Reshaping a nanobody against an aspartyl protease

The protease surface covered by this nanobody combined a largely hydrophobic stretch near the end of the chain with loops that mixed acidic and nonpolar side chains. All structures and effects on binding described here came from computer prediction, with no laboratory testing.

Target protease: MGLLYIQGTVTGPTGEQDTLQFLLDTGVIYTVLPLETWRKIRLKPQRSICCRLSDGTVLARKVAECHIRVTQGNRSTPVVLGEQNDEALLGMVTLEELGMVMNILTRRIQPLRMIIA

Starting nanobody: QVQLVESGGGSVQAGGSLRLSCAASGNVSSIFQMGWFRQAPGKEREGVAALLLSRNLPYYADSVKGRFTVSLDNAKNTVYLQMNSLKPEDTALYYCAALALSPRPRPSRGPDNIYWGQGTQVTVSA

The predicted pose of the binder on its target:
């Protein structure tokens, strides 16, 4: 099964933008921004969340709000402020906020309304 | 972390019905979608039906819409595929799949959040 990507533009509180290819990792709750991206768009940590790794280790991760625009829509969304070597991932919270779902039968992102039609 | 076991396959004549089951075990609370896929000999695997668990919302490939119904028994962590009005072209090995939330804060590439069963054969004779 191949990797799925969606292009998105993120905007920080002072107006700086970055355009990324987000991997659709259906297993992450929050969208993850690479270190270079959230520094470029000048995000600052707003809160922390705890993540449990597969080996049982608990890590704290910093979260901020930013604006994201994809072809299918745009919205303010919580993002994890990635550390060294973290990749851009689009999380389930951001998809739901956009009213979108990953259609596992076709491997495409679609509006929820089109699934029920 | 998630195991899937399909059952209910078999042989029927065209126009008949079968009900497939997919029992999930392991870290089932992490599952957010489940689906059914099939692969006929010499063809690529294709999606058949799926269920978005958070909304209890089924969706279907056009080729089976109106004939197949997917449903969930939460108490048994089991997804069913009711197949009615079966046709010879429905003959295939049917697989259950589950998409699960990753517990990791770092990206994982590939299928470590997608789990597959071993498959169950459905044969529809003319």
């Amino acid at each position: 099964m191949g990797l799925l990507y969606i292009q998105g533009t993120v905007t920080g509180p002072t107006g700086e933008q970055d355009t990324l290819q987000f991997l659709l990792d259906t297993g992450v709750i929050y969208t993850v921004l690479p270190l270079e991206t959230w520094r470029k768009i000048r995000l600052k940590p707003q809160r922390s969340i705890c993540c449990r790794l597969s080996d049982g280790t608990v890590l704290a991760r910093k979260v901020a709000e930013c604006h994201i625009r994809v072809t299918q829509g745009n919205r303010s969304t919580p993002v994890v402020l990635g550390e060294q070597n973290d990749e851009a991932l689009l999380g389930m919270v951001t998809l739901e906020e956009l009213g979108m779902v990953m259609n596992i039968l076709t491997r495409r992102i679609q509006p929820l309304r089109m699934i029920i039609a | 972390q998630v195991q899937l076991v399909e059952s209910g396959g078999g042989s029927v004549q065209a126009g008949g019905s079968l009900r497939l089951s997919c029992a999930a075990s392991g870290n089932v609370s992490s599952i957010f979608q489940m689906g059914w896929f099939r692969q006929a000999p010499g063809k690529e695997r294709e999606g058949v039906a799926a269920l978005l668990l958070s909304r209890n919302l089924p969706y279907y490939a056009d080729s089976v819409k109106g004939r197949f119904t997917v449903s969930l028994d939460n108490a048994k962590n089991t997804v069913y595929l009711q197949m009615n009005s079966l046709k010879p072209e429905d003959t295939a090995l049917y697989y259950c799949a589950a998409l699960a939330l990753s517990p990791r804060p770092r990206p994982s590439r590939g299928p470590d959040n997608i789990y597959w069963g071993q498959g169950t054969q459905v044969t529809v004779s003319a």

Residues are numbered sequentially along each chain, without an antibody numbering scheme. Every substitution was made in the binder, and each mutant was compared with the parent sequence, meaning the best design up to that point.

Mutant 1. S54G, Y59N, R106K and R109P sent predicted binding sharply downward, leaving no reliable pose. Binder Tyr59 had rested against target Asn103, Leu105 and Ile115, while binder Arg109 had formed a salt bridge with target Glu87. Losing either could have mattered, but the substitutions were not separated.

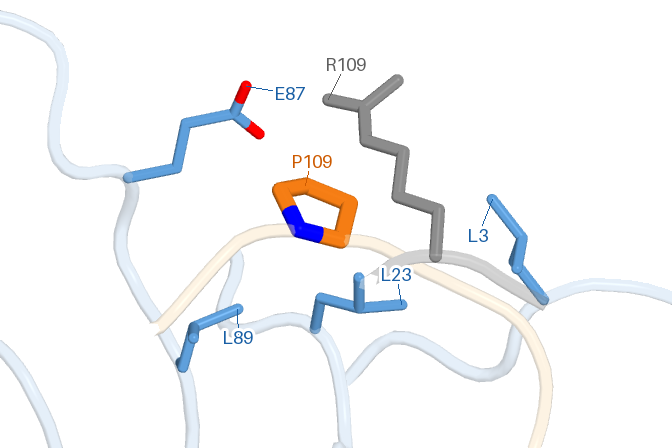
R109P near target Leu23, Glu87 and Leu89, with the old side chain gray, the new one orange and target residues blue. These views use one predicted model apiece and draw its polar contacts as dashes; the description keeps to bonds found in a majority of the models.

Mutant 2. For binding, G35R, S54G, Y59T and L101G were predicted to be severely detrimental, and the complex could not be modeled confidently. The binder again lost the Tyr59 ring, and a bulky arginine replaced its Gly35 beside hydrophobic target Ile104. Both were plausible causes.

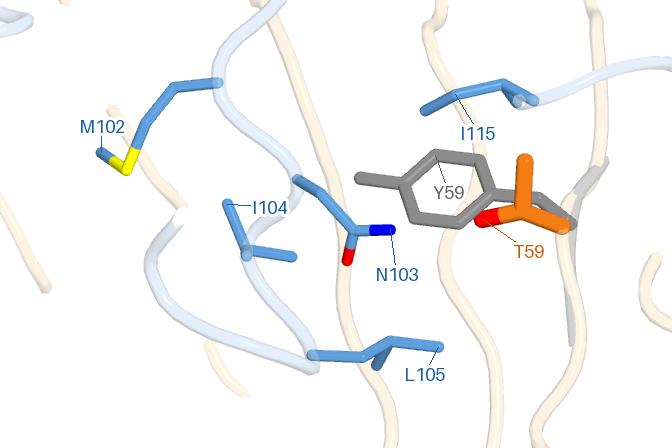
Y59T, laid onto the earlier design's pose, near target Asn103, Ile104, Leu105 and Ile115.

Mutant 3. With I114L, the binder was predicted to bind more strongly, and it became the parent sequence. This CDR3 residue had grazed target Arg107, and as leucine it also brushed Ile104. Such faint contacts hardly explained the gain.

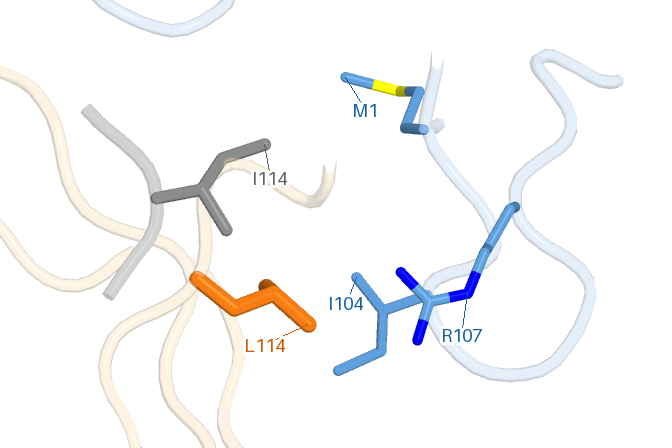
I114L near target Met1, Ile104 and Arg107.

Mutant 4. Against the parent sequence, L52Q was probably a far weaker binder, with no dependable pose. Leu52 in CDR2 had leaned on target Val101, a nonpolar partner that presumably suited leucine better than a polar amide.

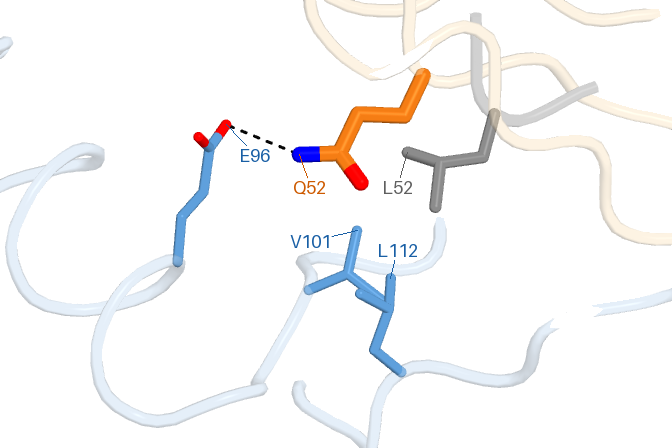
L52Q near target Glu96, Val101 and Leu112.

Mutant 5. The F32Y, R106F, D112E and L114I mutant brought no predicted gain or loss and was set aside. Binder Tyr32 hydrogen-bonded to the backbone of target Thr26, Phe106 met target Leu59 and Arg61, and Glu112 paired with target Arg107. Reversing the earlier substitution at 114 may have offset these additions.

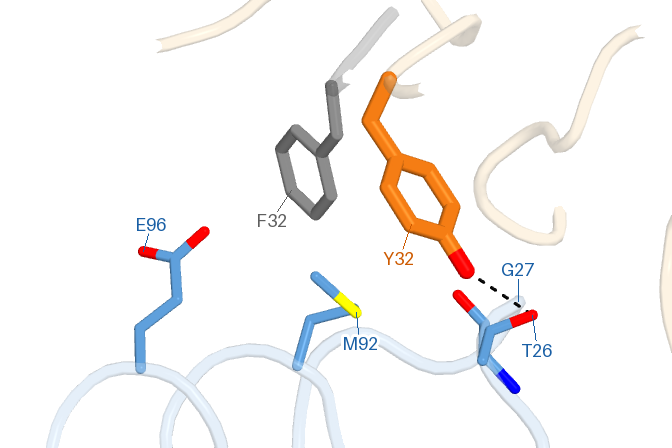
F32Y near target Thr26, Gly27, Met92 and Glu96.

Mutant 6. When R106K and L114F were modeled, the stability of the complex was essentially unaffected, and neither was kept. Binder position 106 stayed peripheral, and Phe114 settled more firmly against target Ile104 without evident benefit.

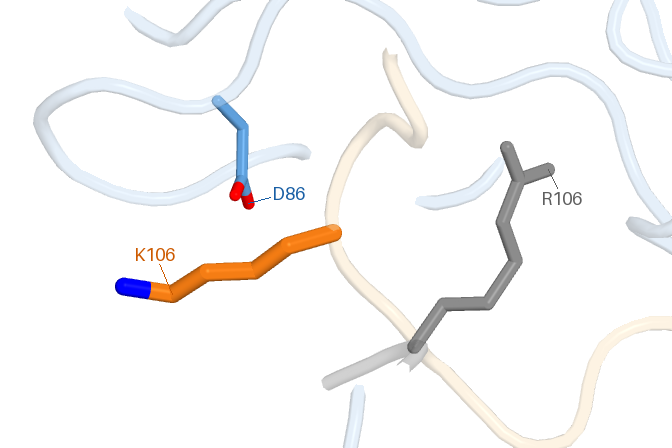
R106K near target Asp86, with the old binder laid onto the new pose.

Mutant 7. F32Y and S108P moved predicted binding upward, and both entered the parent sequence. In CDR1, Tyr32 kept phenylalanine's contact with target Met92 and added a hydrogen bond to Glu96, a natural partner for its hydroxyl. In CDR3, Pro108 lay against target Leu23, where serine had made no lasting contact. Either could have helped.

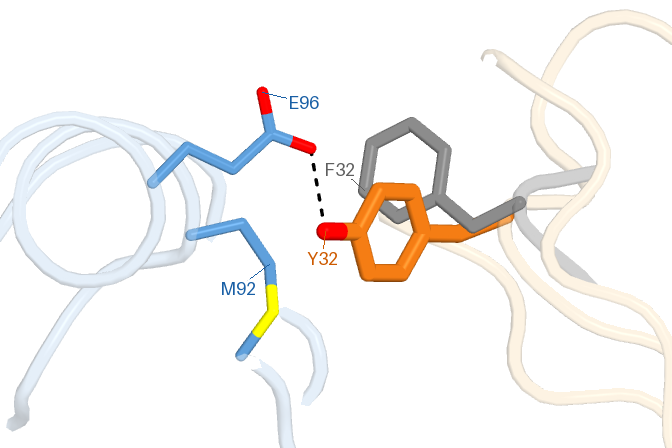
F32Y near target Met92 and Glu96.

Mutant 8. As far as predicted binding went, R106F with R109G was detrimental. Neither binder arginine had been firmly engaged in this parent sequence, so direct contacts explained little. Elsewhere, binder Asn113 lost its hydrogen bond to the backbone of target Asp25, perhaps because the loop shifted.

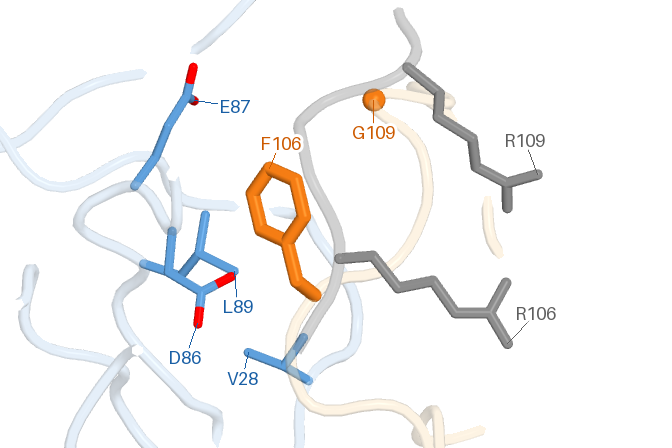
R106F and R109G near target Val28, Asp86, Glu87 and Leu89.

Mutant 9. The binder carrying G35S and L57V was predicted to bind more weakly than the parent sequence. Leu57 in CDR2 had reached target Leu112 and Ile116, but the shorter valine held neither. Binder Ser35 pressed on target Ile104 while binder Ala50 lost that contact, suggesting crowding as another possible cause.

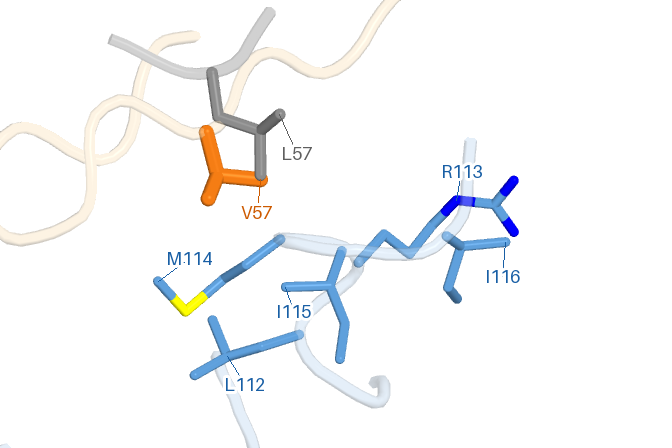
L57V near target Leu112, Ile115 and Ile116.

Mutant 10. Compared with the parent sequence, P105I was probably an equally good binder, and it was not adopted here. Isoleucine preserved this CDR3 position's contacts with target Val32 and Arg61 and added Val80. The site apparently accepted either nonpolar side chain.

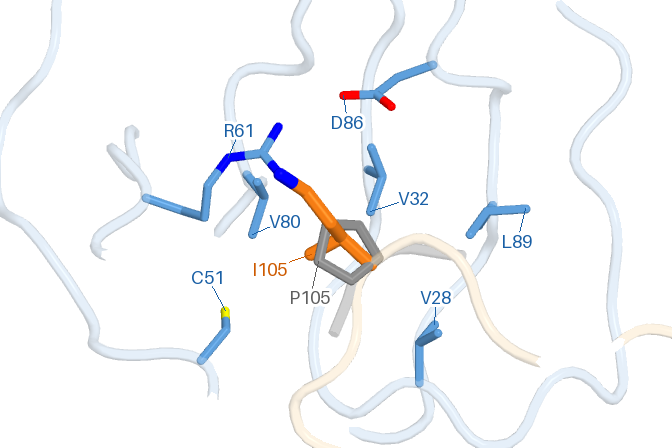
P105I near target Val32, Arg61 and Val80.

Mutant 11. The Y32T and P108R mutant was computed to be about even with the parent sequence, which stayed in place. Binder Thr32 lost the hydrogen bond to target Glu96 and only skimmed Met92, while binder Arg108 gave up target Leu23. The contacts did not explain why these losses were tolerated.

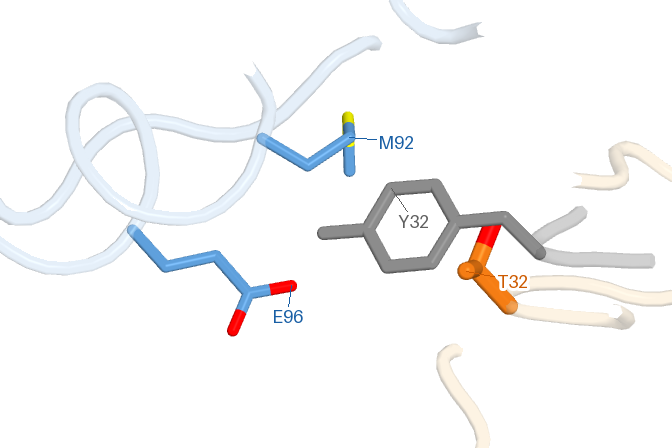
Y32T near target Met92 and Glu96.

Mutant 12. Modeling A50L greatly destabilized the complex, and no trustworthy pose emerged. Ala50 in CDR2 had fitted against target Ile104 and Leu105. Leucine matched their hydrophobic character but was probably too large for the space.

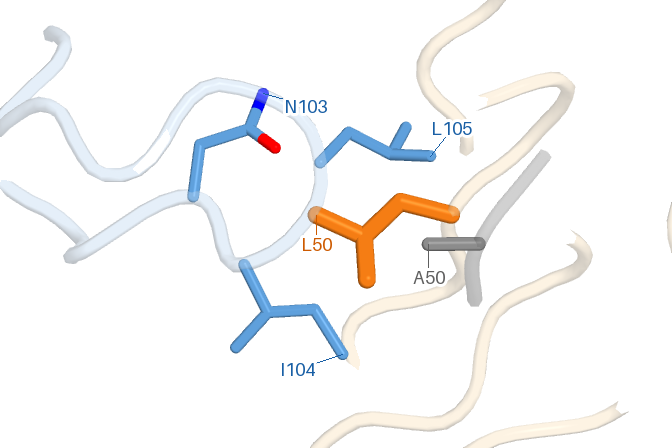
A50L near target Asn103, Ile104 and Leu105.

Mutant 13. With G35A and L52Q, the direction of predicted binding was downward. This time binder Gln52 had a definite pose, touching target Val101 and hydrogen-bonding to Glu96, so glutamine could fit. However, as binder Ala35 met target Ile104, binder Ala50 lost that residue and binder Tyr59 lost target Ile115. This echoed the possible crowding with Ser35.

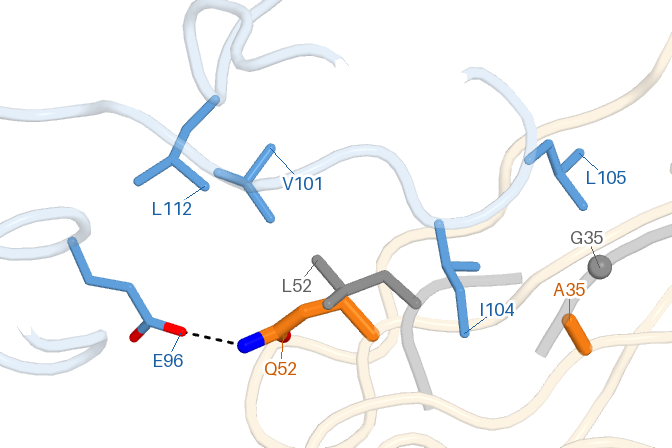
L52Q and G35A near target Glu96, Val101 and Ile104.

Mutant 14. Together, Y32W, A100S, P105I and P108Q were beneficial for predicted binding and formed the new parent sequence. Binder Trp32 retained target Met92 and Glu96 while extending to Ile29 and Val93. Ile105 added target Cys51, and Ser100 made no persistent contact. Binder Gln108 and Pro103 gained backbone hydrogen bonds with target Thr26 and Arg52, respectively. Since P105I alone had been neutral, the gain probably depended on the other substitutions or their combination.

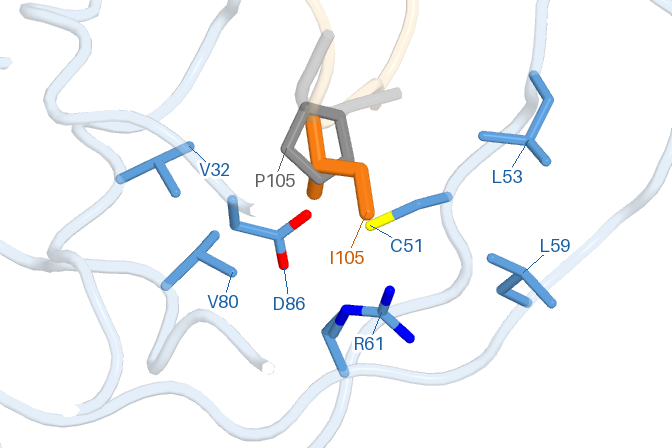
P105I near target Val32, Cys51 and Arg61.

Mutant 15. Evaluated alone, R106F was predicted to bind more weakly than the parent sequence. Binder Arg106 had by now formed a salt bridge with target Asp86, despite lying near the like-charged Arg61. Phenylalanine could not replace that pairing, and binder Pro103 also lost its backbone bond to target Arg52. Arginine's value apparently depended on the loop's position.

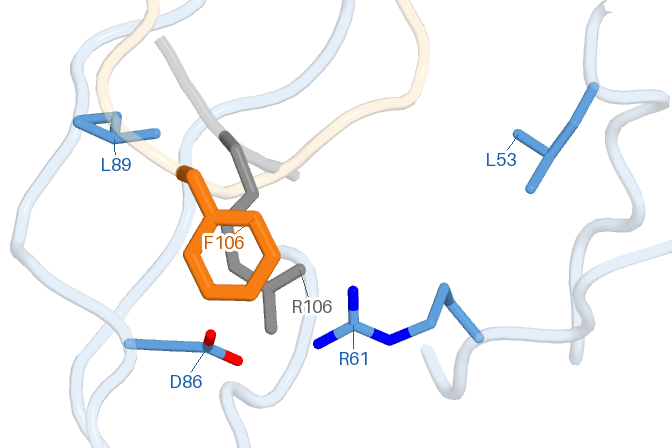
R106F near target Leu53, Arg61, Asp86 and Leu89.

Mutant 16. Relative to the parent sequence, the W32Y and P111A mutant was probably the stronger binder, and it was carried forward. Binder Tyr32 gave up target Ile29 and Val93 but kept Met92 and Glu96, while Ala111 let go of target Arg107. The gain may have arisen nearby: binder Arg55 formed a salt bridge with target Glu96, and binder Ser102 regained a backbone bond with target Gly27.

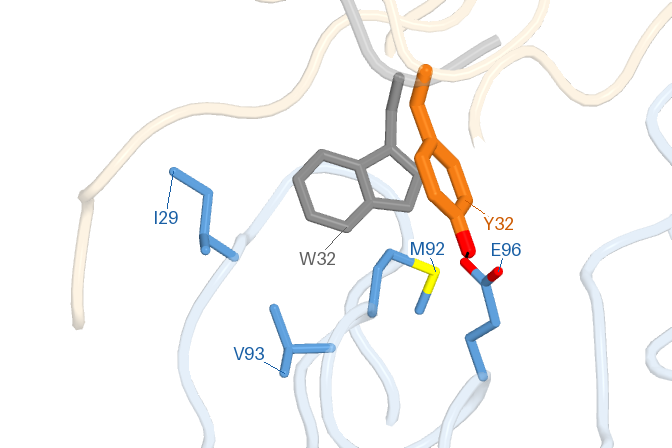
W32Y near target Ile29, Met92, Val93 and Glu96.

Mutant 17. The G35D mutant was dropped, with far worse predicted binding and no credible pose. Aspartate would have put added bulk and a charge where the binder's glycine just cleared target Ile104. Every mutant that enlarged position 35 fared worse, consistent with a tight space, though only this one isolated the position.

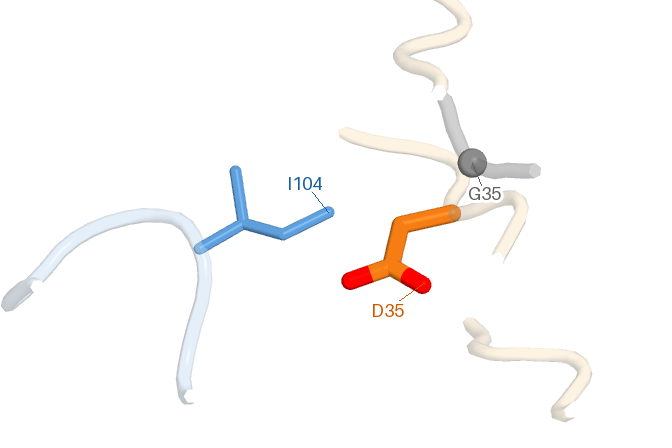
G35D near target Ile104.

Mutant 18. When Q33R and S102Y were modeled, the complex was heavily destabilized and its pose became uncertain. Binder Gln33 had hydrogen-bonded to the backbone of target Met102, and binder Ser102 had paired backbone to backbone with target Gly27 and Ile29. Either larger side chain could have disrupted these close approaches.

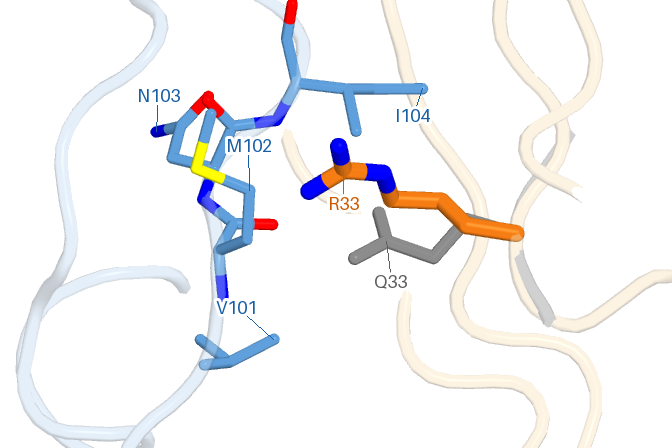
Q33R, laid onto the earlier design's pose, near target Val101, Met102, Asn103 and Ile104.

Mutant 16 was the best design overall, with a confidently modeled interface and far better predicted binding than the start. Its net substitutions were F32Y, A100S, P105I, S108Q, P111A and I114L.

Final nanobody: QVQLVESGGGSVQAGGSLRLSCAASGNVSSIYQMGWFRQAPGKEREGVAALLLSRNLPYYADSVKGRFTVSLDNAKNTVYLQMNSLKPEDTALYYCAALSLSPRIRPQRGADNLYWGQGTQVTVSA

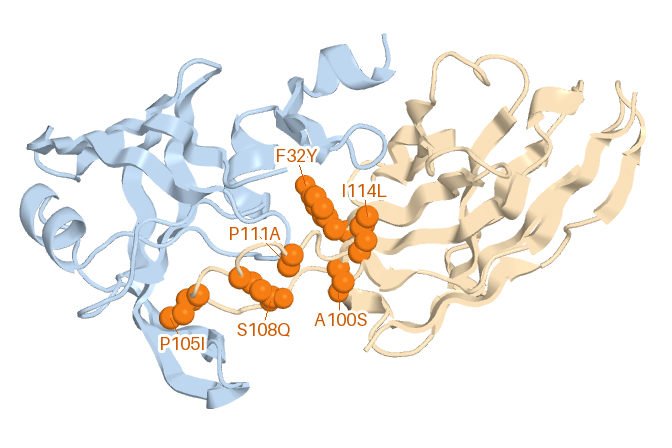
The whole final complex, with the target pale blue, the binder pale orange and side chains that differ from the start as orange spheres.

The predictions favored a close fit around target Ile104 and Leu105, with glycine at binder position 35, alanine at 50, and Gln33 and Tyr59 hydrogen-bonding to the target backbone. Leucines at binder positions 52 and 57 suited target Val101 and Ile116. Near target Met92 and Glu96, the best designs carried an aromatic hydrogen-bond donor at binder position 32, although threonine was tolerated in one combination.

In CDR3, the predictions favored backbone pairing from Ser102, Pro103 and Ile105 to target Gly27, Ile29 and Arg52, a nonpolar side chain at 105, arginine at 106 once it reached target Asp86, and leucine over isoleucine at 114. They argued against bulk or charge at binder position 35, a larger residue at 50 and glutamine at 52. Less conclusively, they also disfavored shortening binder Leu57 or Tyr59, or enlarging Gln33 and Ser102.